# Mutations in a minibinder against a bacterial four helix bundle protein

The target is a four helix bundle protein from bacteria.

Target sequence: MEFEKLDVYKLAENLGDEVWQLITEWRHFEKDTIGKQITRSADSIAANIAEGTGRGTYQDNKRFVRMARASLYETRHWLRRVYKRNLMTDEQVQRIKPIMEELAPRLNAYLNSIGKSNN

Starting minibinder sequence: GDENAEAFFEVFGSEEEAQLIIAMMARLESYLDKGQDDEARAYLANMTPYEVRVLEKLAPDFFDVLSPEEAEAVLSQ

In silico complex, binder last:
Amino acid sequence: MEFEKLDVYKLAENLGDEVWQLITEWRHFEKDTIGKQITRSADSIAANIAEGTGRGTYQDNKRFVRMARASLYETRHWLRRVYKRNLMTDEQVQRIKPIMEELAPRLNAYLNSIGKSNN
Amino acid sequence: GDENAEAFFEVFGSEEEAQLIIAMMARLESYLDKGQDDEARAYLANMTPYEVRVLEKLAPDFFDVLSPEEAEAVLSQ
């Protein structure tokens, strides 16, 4: 219900913020190409988690959380491209890496928890 | 250096695993969104052992479309 208190939402929001900070340092060409792709995928993670909590069924909630997970794996894809194109410093890797390491297993655990009794 | 970059990208497995999971999830999600549950089950039943390990690691919930008996058979490869 209150998605802002979910640990998985906070991690996804943090990743989106770090990706945003990364992109703001780029030249226009990179912002307008790969920046558009990674911004969309990174911000979609938290957005889909939040959307899922507002759905009326567990099935719809799970569907949106799966979309968040797909967006996370897409963001990994773009981050790899970004790094290989020298658009990411080692310092930026060190800030983003622990978020990525924690977010994937947290998303899967959250998805598995939907619709199960926690009394 | 290079060790830090390699460790970073390995958080979700190799590049091969990363490309594979995106493709597998896209196919499975399409089947489920279209109500094509039998096609999703067939896709899961016909995965290679490597594909099973990647899906189990990165998106294990998709095995929930299988009966417990079916899932055990697939996962025990």

All structures here were predicted, and all outcomes were computed from their interfaces rather than measured.

## Trial 1: L58H

L58H was predicted to strengthen binding greatly. The leucine, in binder helix 4, had rested against target Y73 and made backbone hydrogen bonds with Y73 and N108. Histidine kept the packing and the N108 bond, and hydrogen bonded to Y73 through its side chain. A ring that is both flat and polar probably suited the tyrosine better than an aliphatic group did. This variant became the parent.

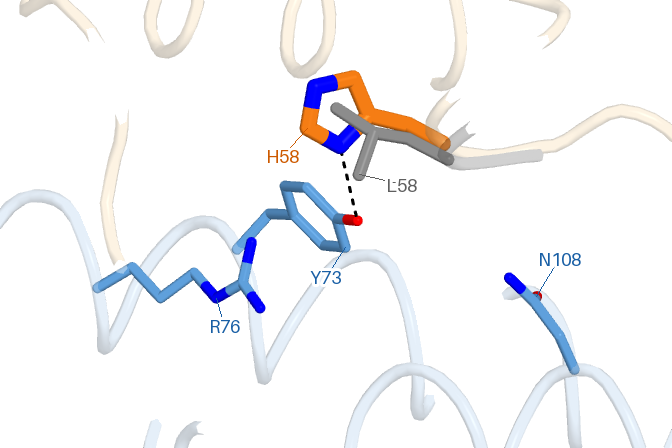
L58H with target Y73, R76 and N108, showing the old side chain in gray, the new one in orange and target residues in blue. Here and below, any dashes link polar atoms that lie close in one sampled model; the text goes by what most predictions agree on, which may be fewer bonds.

## Trial 2: I22L/D61E

I22L/D61E was strongly disfavored by the calculation. In binder helix 2, L22 retained the contact with target Y73 and added E74. In helix 5, D61 had formed salt bridges with target R66 and R69, whereas the longer glutamate bridged only R69 and merely lay against R66. The lost bridge was a plausible cause, although the two mutations were not separated.

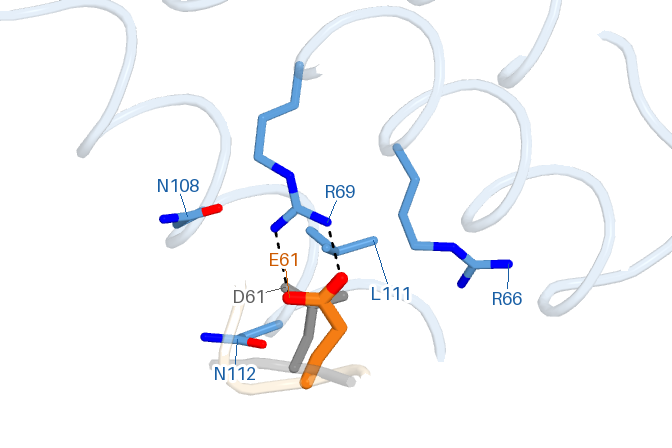
D61E with target R66, R69, N108, L111 and N112.

## Trial 3: E15K/L32Y

With E15K/L32Y, the modelled interaction got weaker. Binder E15, in helix 2, had leaned on target R80 and paired with R81 and K84; lysine gave up those contacts and put a positive charge near R81. Binder Y32 made fuller contact with target R66 than the leucine had. Charge repulsion may have outweighed that packing, but the tyrosine could also have carried a cost.

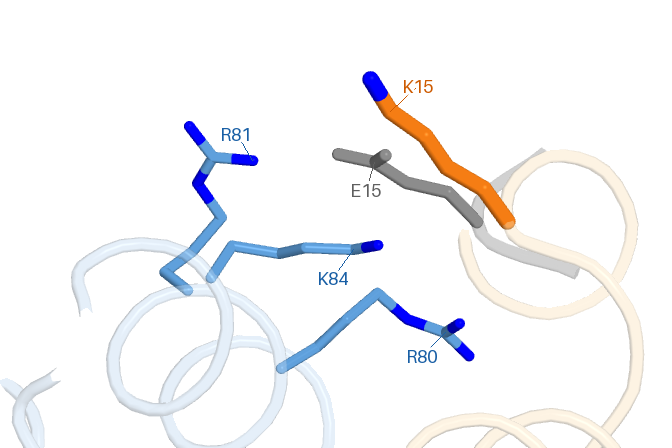
E15K with target R80, R81 and K84.

## Trial 4: F8I/E29W

F8I/E29W was expected to reduce affinity. F8, in binder helix 1, had nestled among target Y83, M88, V93 and K97. The smaller isoleucine lost M88 and held K97 only through a backbone hydrogen bond. In helix 2, W29 touched target R63 as well as R66. The binder also shifted, with its F9 leaving target R80, Y83 and K84 for R76 and L79, so neither mutation could be blamed alone.

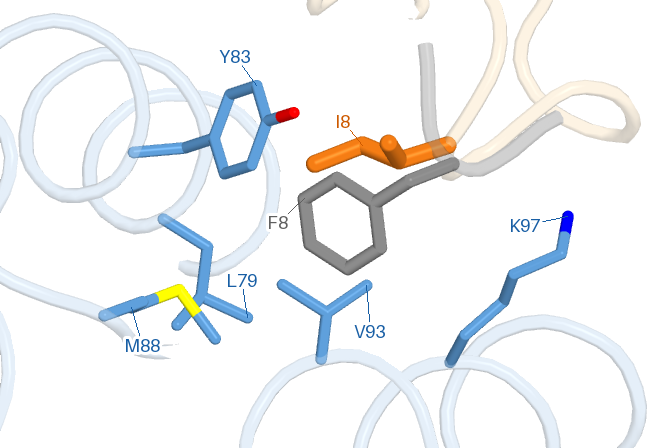
F8I with target L79, Y83, M88, V93 and K97.

## Trial 5: E15D/F62E

E15D/F62E was predicted to weaken binding substantially. Binder D15 still formed salt bridges, now with target R80 and R81. In helix 5, replacing F62 with glutamate traded packing against target R66 for a salt bridge with R69. An aromatic face beside R66 may have been worth more than another ion pair, though the shorter acid at position 15 could have contributed.

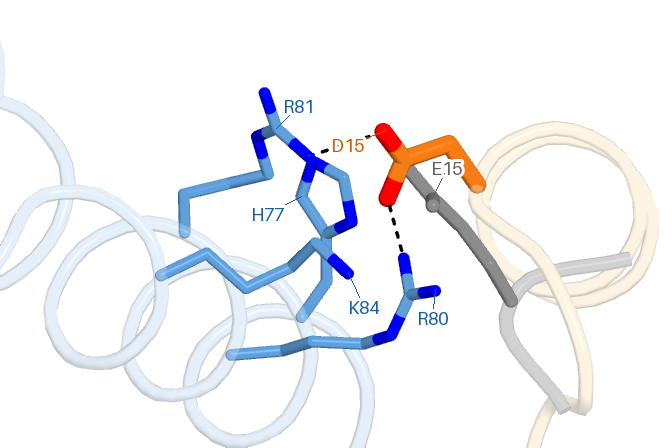
E15D with target H77, R80, R81 and K84.

## Trial 6: A5I

A5I left predicted binding essentially unchanged and was not kept. Either side chain, in binder helix 1, sat against target Y83. Binder F8 lost target Y83 and M88, while F9 lost K84 and gained R76. The same losses had accompanied trials 2 and 3, so they were unlikely to explain those outcomes by themselves.

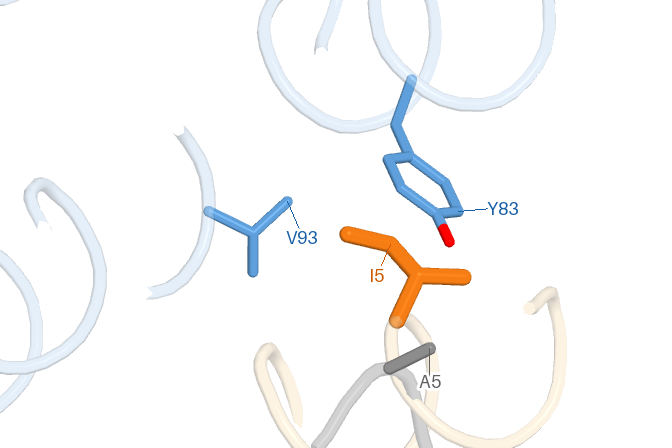
A5I with target Y83 and V93.

## Trial 7: I21V/M25Q

I21V/M25Q made the modelled interaction much weaker. Both parent residues, in binder helix 2, had packed against target Y73, and M25 also lay along R69. Valine still reached Y73, but glutamine exchanged the methionine's packing for a hydrogen bond to R69. Together, a shorter side chain and a more polar one probably thinned the hydrophobic cover around the tyrosine.

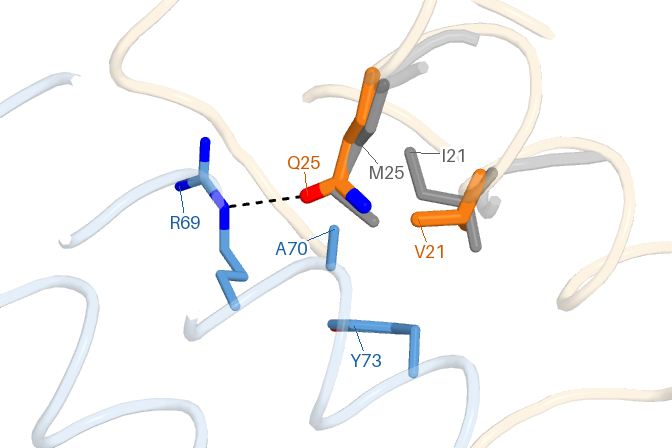
I21V/M25Q with target R69, A70 and Y73.

## Trial 8: E29R

E29R was disfavored by the calculation. Binder E29 had rested on target R66. In a shifted pose, arginine instead lay against target M67 and A70, hydrogen bonded to S71 and formed a salt bridge with E74. These apparently useful contacts did not explain the result; the cost may have come from repositioning the binder.

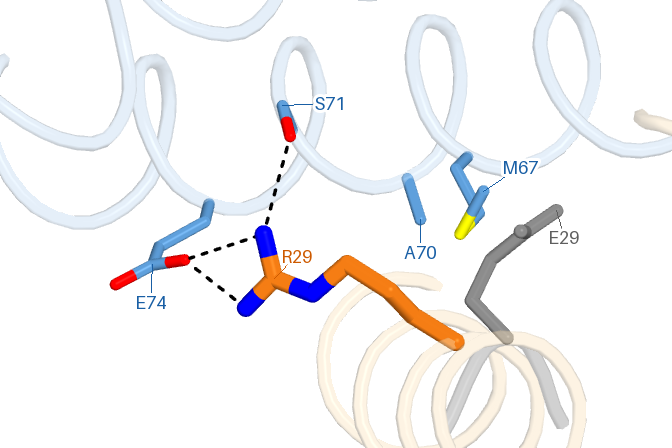
E29R with target M67, A70, S71 and E74, the old binder superposed on the new pose.

## Trial 9: E29S/F62Y

E29S/F62Y was expected to enhance affinity. Serine largely withdrew binder position 29 from target R66, while Y62 preserved the aromatic packing on that arginine. The pose moved, bringing binder F9 onto target L79 and M100 and giving binder E10 a backbone hydrogen bond with E101. The smaller serine may have made room for the tyrosine, but their contributions were not isolated. Both mutations joined H58 in the new parent.

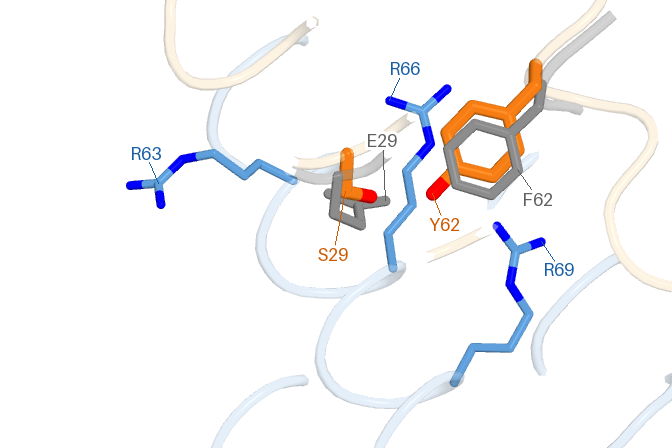
E29S/F62Y with target R63, R66 and R69.

## Trial 10: F12L

F12L was neutral in the calculation. In binder helix 1, F12 had contacted target L72, Y73, R76, M100 and A104. As the binder shifted, leucine settled against R76, L79 and R80, with a backbone hydrogen bond to R80. One set of contacts seemed to have replaced another of similar value, and the parent was retained.

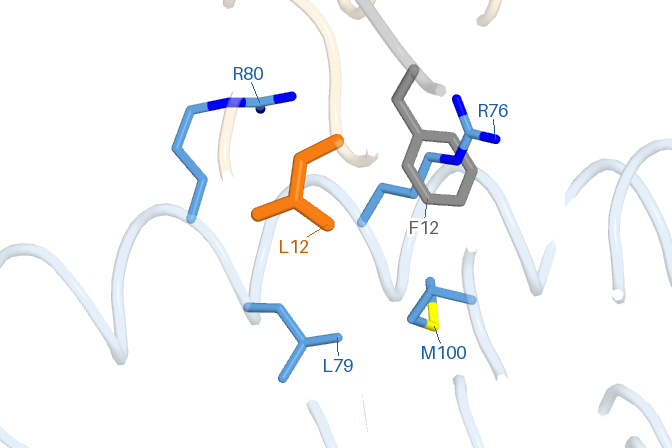
F12L with target R76, L79, R80 and M100, the old binder superposed on the new pose.

## Trial 11: A18I

A18I made no appreciable difference to expected affinity. The alanine, in binder helix 2, had only grazed target R76, whereas isoleucine packed against both Y73 and R76. Contacts lost by binder F8, F9 and E10 may have offset that gain, and the parent stayed as it was.

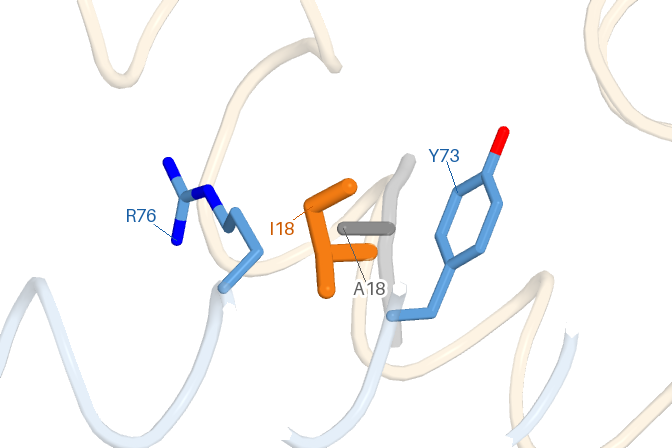
A18I with target Y73 and R76.

## Trial 12: E15G/D61E

E15G/D61E was heavily disfavored by the calculation. In the parent, binder E15 had formed salt bridges with target R76 and R80, and D61 with R66 and R69. The variant could not be placed reliably on the target, so its contacts were unknown. Disturbing both acidic anchors was a possible cause, and glycine may also have destabilized helix 2. D61E had now appeared in two large predicted losses, though never alone.

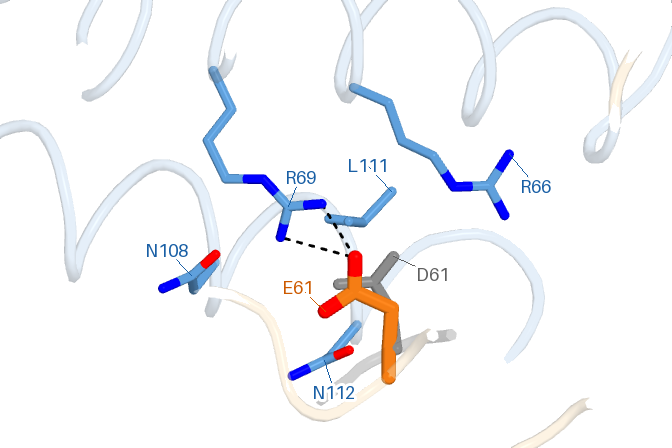
D61E with target R66, R69, N108, L111 and N112.

## Trial 13: A18V

With A18V, the modelled interaction stayed about the same. Valine made fuller contact with target R76 than alanine had, while binder F8 lost target Y83 and binder V11 lost A104. As with isoleucine, extra bulk here seemed insufficient by itself, and the mutation was not carried forward.

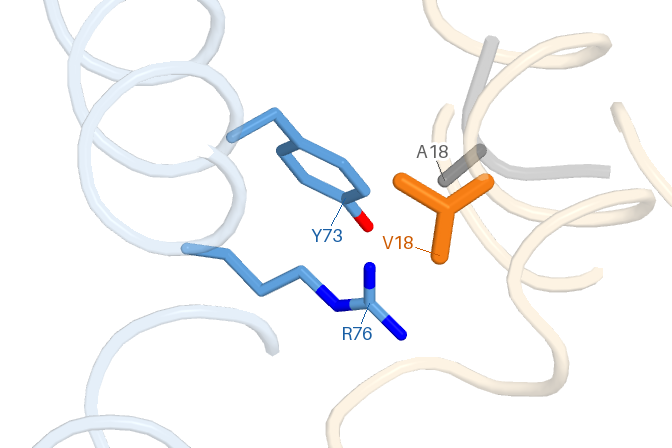
A18V with target Y73 and R76.

## Trial 14: F12L/A18I

F12L/A18I was predicted to strengthen binding, although each mutation had been neutral on this same parent. In a shifted pose, binder L12 packed against target R76, L79, R80 and M100, and I18 against R76, H77 and R80. Binder F8 also gained target M88 and I96. Removing the bulky ring at position 12 probably allowed a seating in which the isoleucine became useful, with both aliphatic side chains lying along the arginine stems. This variant became the parent.

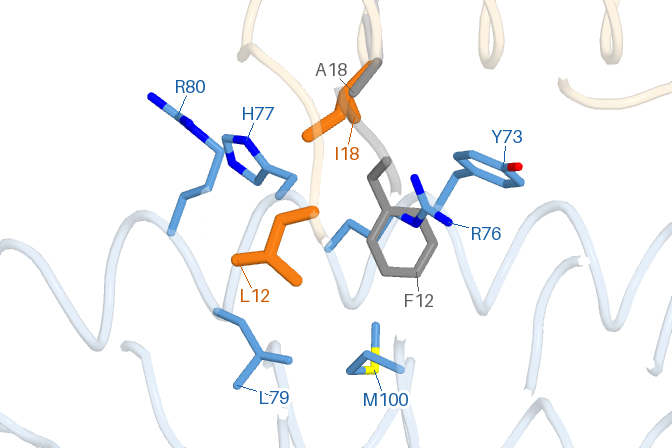
F12L/A18I with target Y73, R76, H77, L79, R80 and M100, the old binder superposed on the new pose.

## Trial 15: I18N/Y62W

I18N/Y62W was expected to reduce affinity. Binder N18 hydrogen bonded to target R76 but gave up the isoleucine's packing across R76, H77 and R80. Binder W62 lay on target R66 as tyrosine had. The contacts pointed to lost nonpolar packing at position 18, without excluding a penalty for the larger ring.

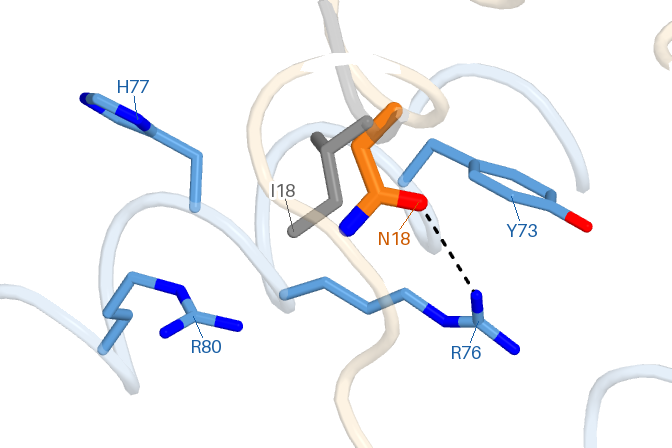
I18N with target Y73, R76, H77 and R80.

## Trial 16: I18V/H58F

With I18V/H58F, the modelled interaction got far weaker. Binder V18 reached target R76 but no longer H77 or R80. F58 kept the packing on target Y73 and made backbone hydrogen bonds, much like the original leucine, but could not supply histidine's side-chain bond. That agreed with trial 1 in suggesting that the polar ring mattered, although the valine may have shared the cost.

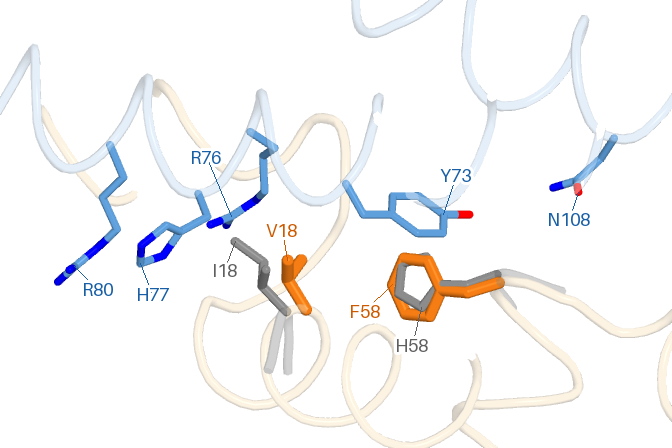
I18V/H58F with target Y73, R76, H77, R80 and N108.

## Trial 17: V11D

V11D was predicted to weaken binding. In binder helix 1, valine had packed against target K97, M100 and E101 and made a backbone hydrogen bond with R76. Aspartate held no consistent contact, and binder F8 lost target L79, Y83 and M88. A carboxylate was probably poorly suited to a site beside a methionine and a glutamate, even with a lysine nearby.

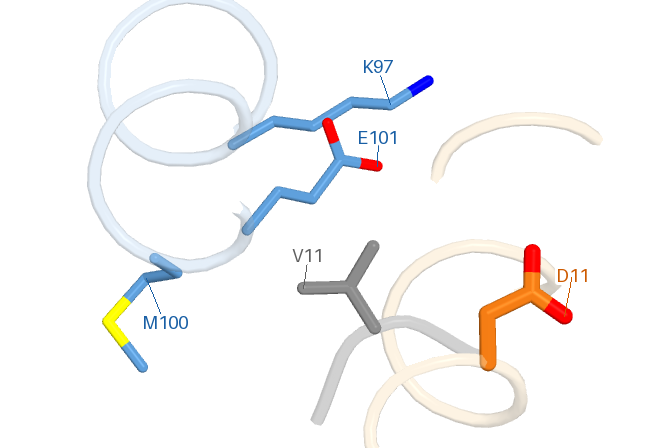
V11D with target K97, M100 and E101.

## Trial 18: E15K

E15K left expected affinity about level with the parent's and was not kept. Binder E15 had hydrogen bonded to target H77 and formed a salt bridge with R80; lysine only brushed R80. Unlike in trial 3, it showed no close approach to target R81. The different pose or the absence of L32Y could have explained the milder outcome.

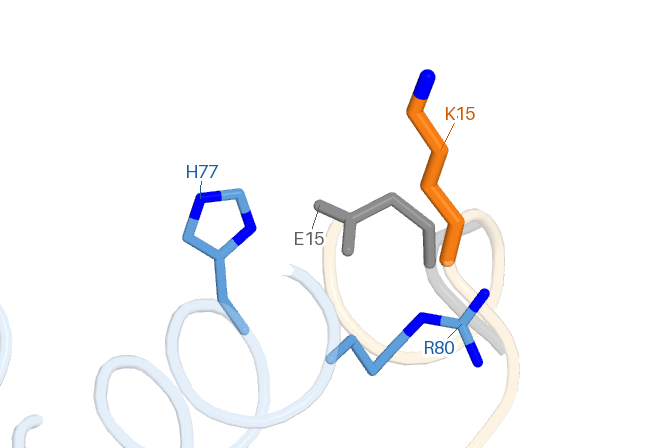
E15K with target H77 and R80.

## Trial 19: E15Q

E15Q was neither favored nor disfavored by the calculation. Glutamine also gave up the bonds to target H77 and R80, keeping only a glancing contact with R80. Those polar interactions apparently added little in this parent, perhaps because water competed for them, and E15 was retained.

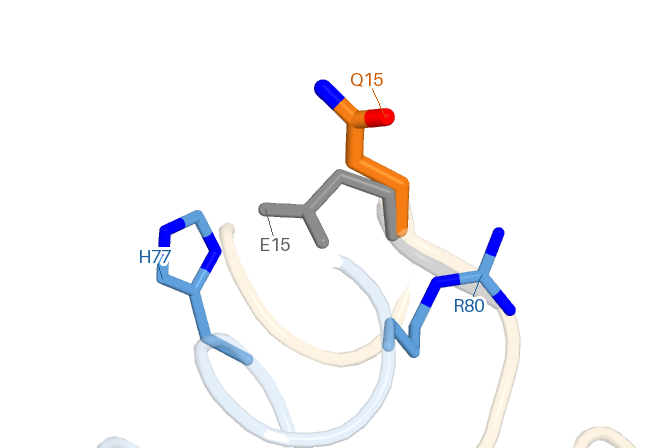
E15Q with target H77 and R80.

## The final design and what the target favors

The best design came from trial 14 and carried F12L/A18I/E29S/L58H/F62Y. Its interface was modelled with confidence, and it was predicted to bind much more strongly than the starting design.

Final minibinder sequence: GDENAEAFFEVLGSEEEIQLIIAMMARLSSYLDKGQDDEARAYLANMTPYEVRVLEKHAPDYFDVLSPEEAEAVLSQ

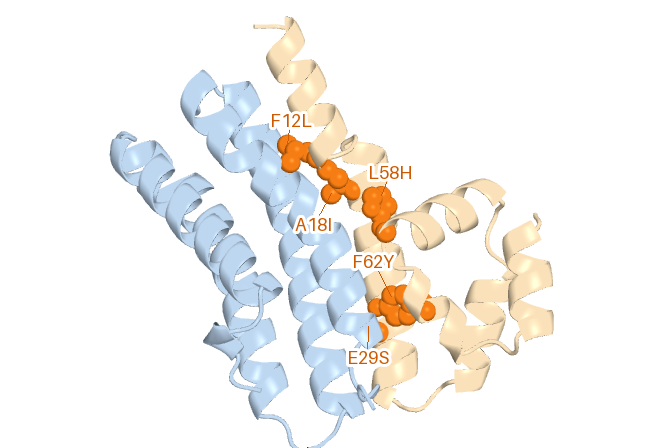
The final complex, with the target in pale blue, the binder in pale orange and side chains that differ from the start as orange spheres.

Around target Y73, the predictions favored a hydrogen-bonding histidine at binder position 58, the clearest gain from a single mutation, alongside nonpolar I21, I22 and M25. At target R66 and R69, they favored the short acid D61 and an aromatic residue at binder position 62, best as tyrosine paired with S29.

Along target R76 to R80, the calculation preferred binder L12 and I18 together. Binder F8 and V11 extended the nonpolar surface toward target Y83, M88, K97 and M100. Binder position 5 tolerated isoleucine, and position 15 tolerated lysine or glutamine in the final parent.

The predictions argued against aspartate at binder position 11 and arginine at 29. With less certainty, because these came in double mutants, they also argued against polar residues at 18 or 25, glutamate at 61 or 62, phenylalanine at 58 and a smaller side chain at 8. Although this target face is rich in arginine, variants that traded packing on those arginines for a new hydrogen bond or salt bridge were repeatedly disfavored.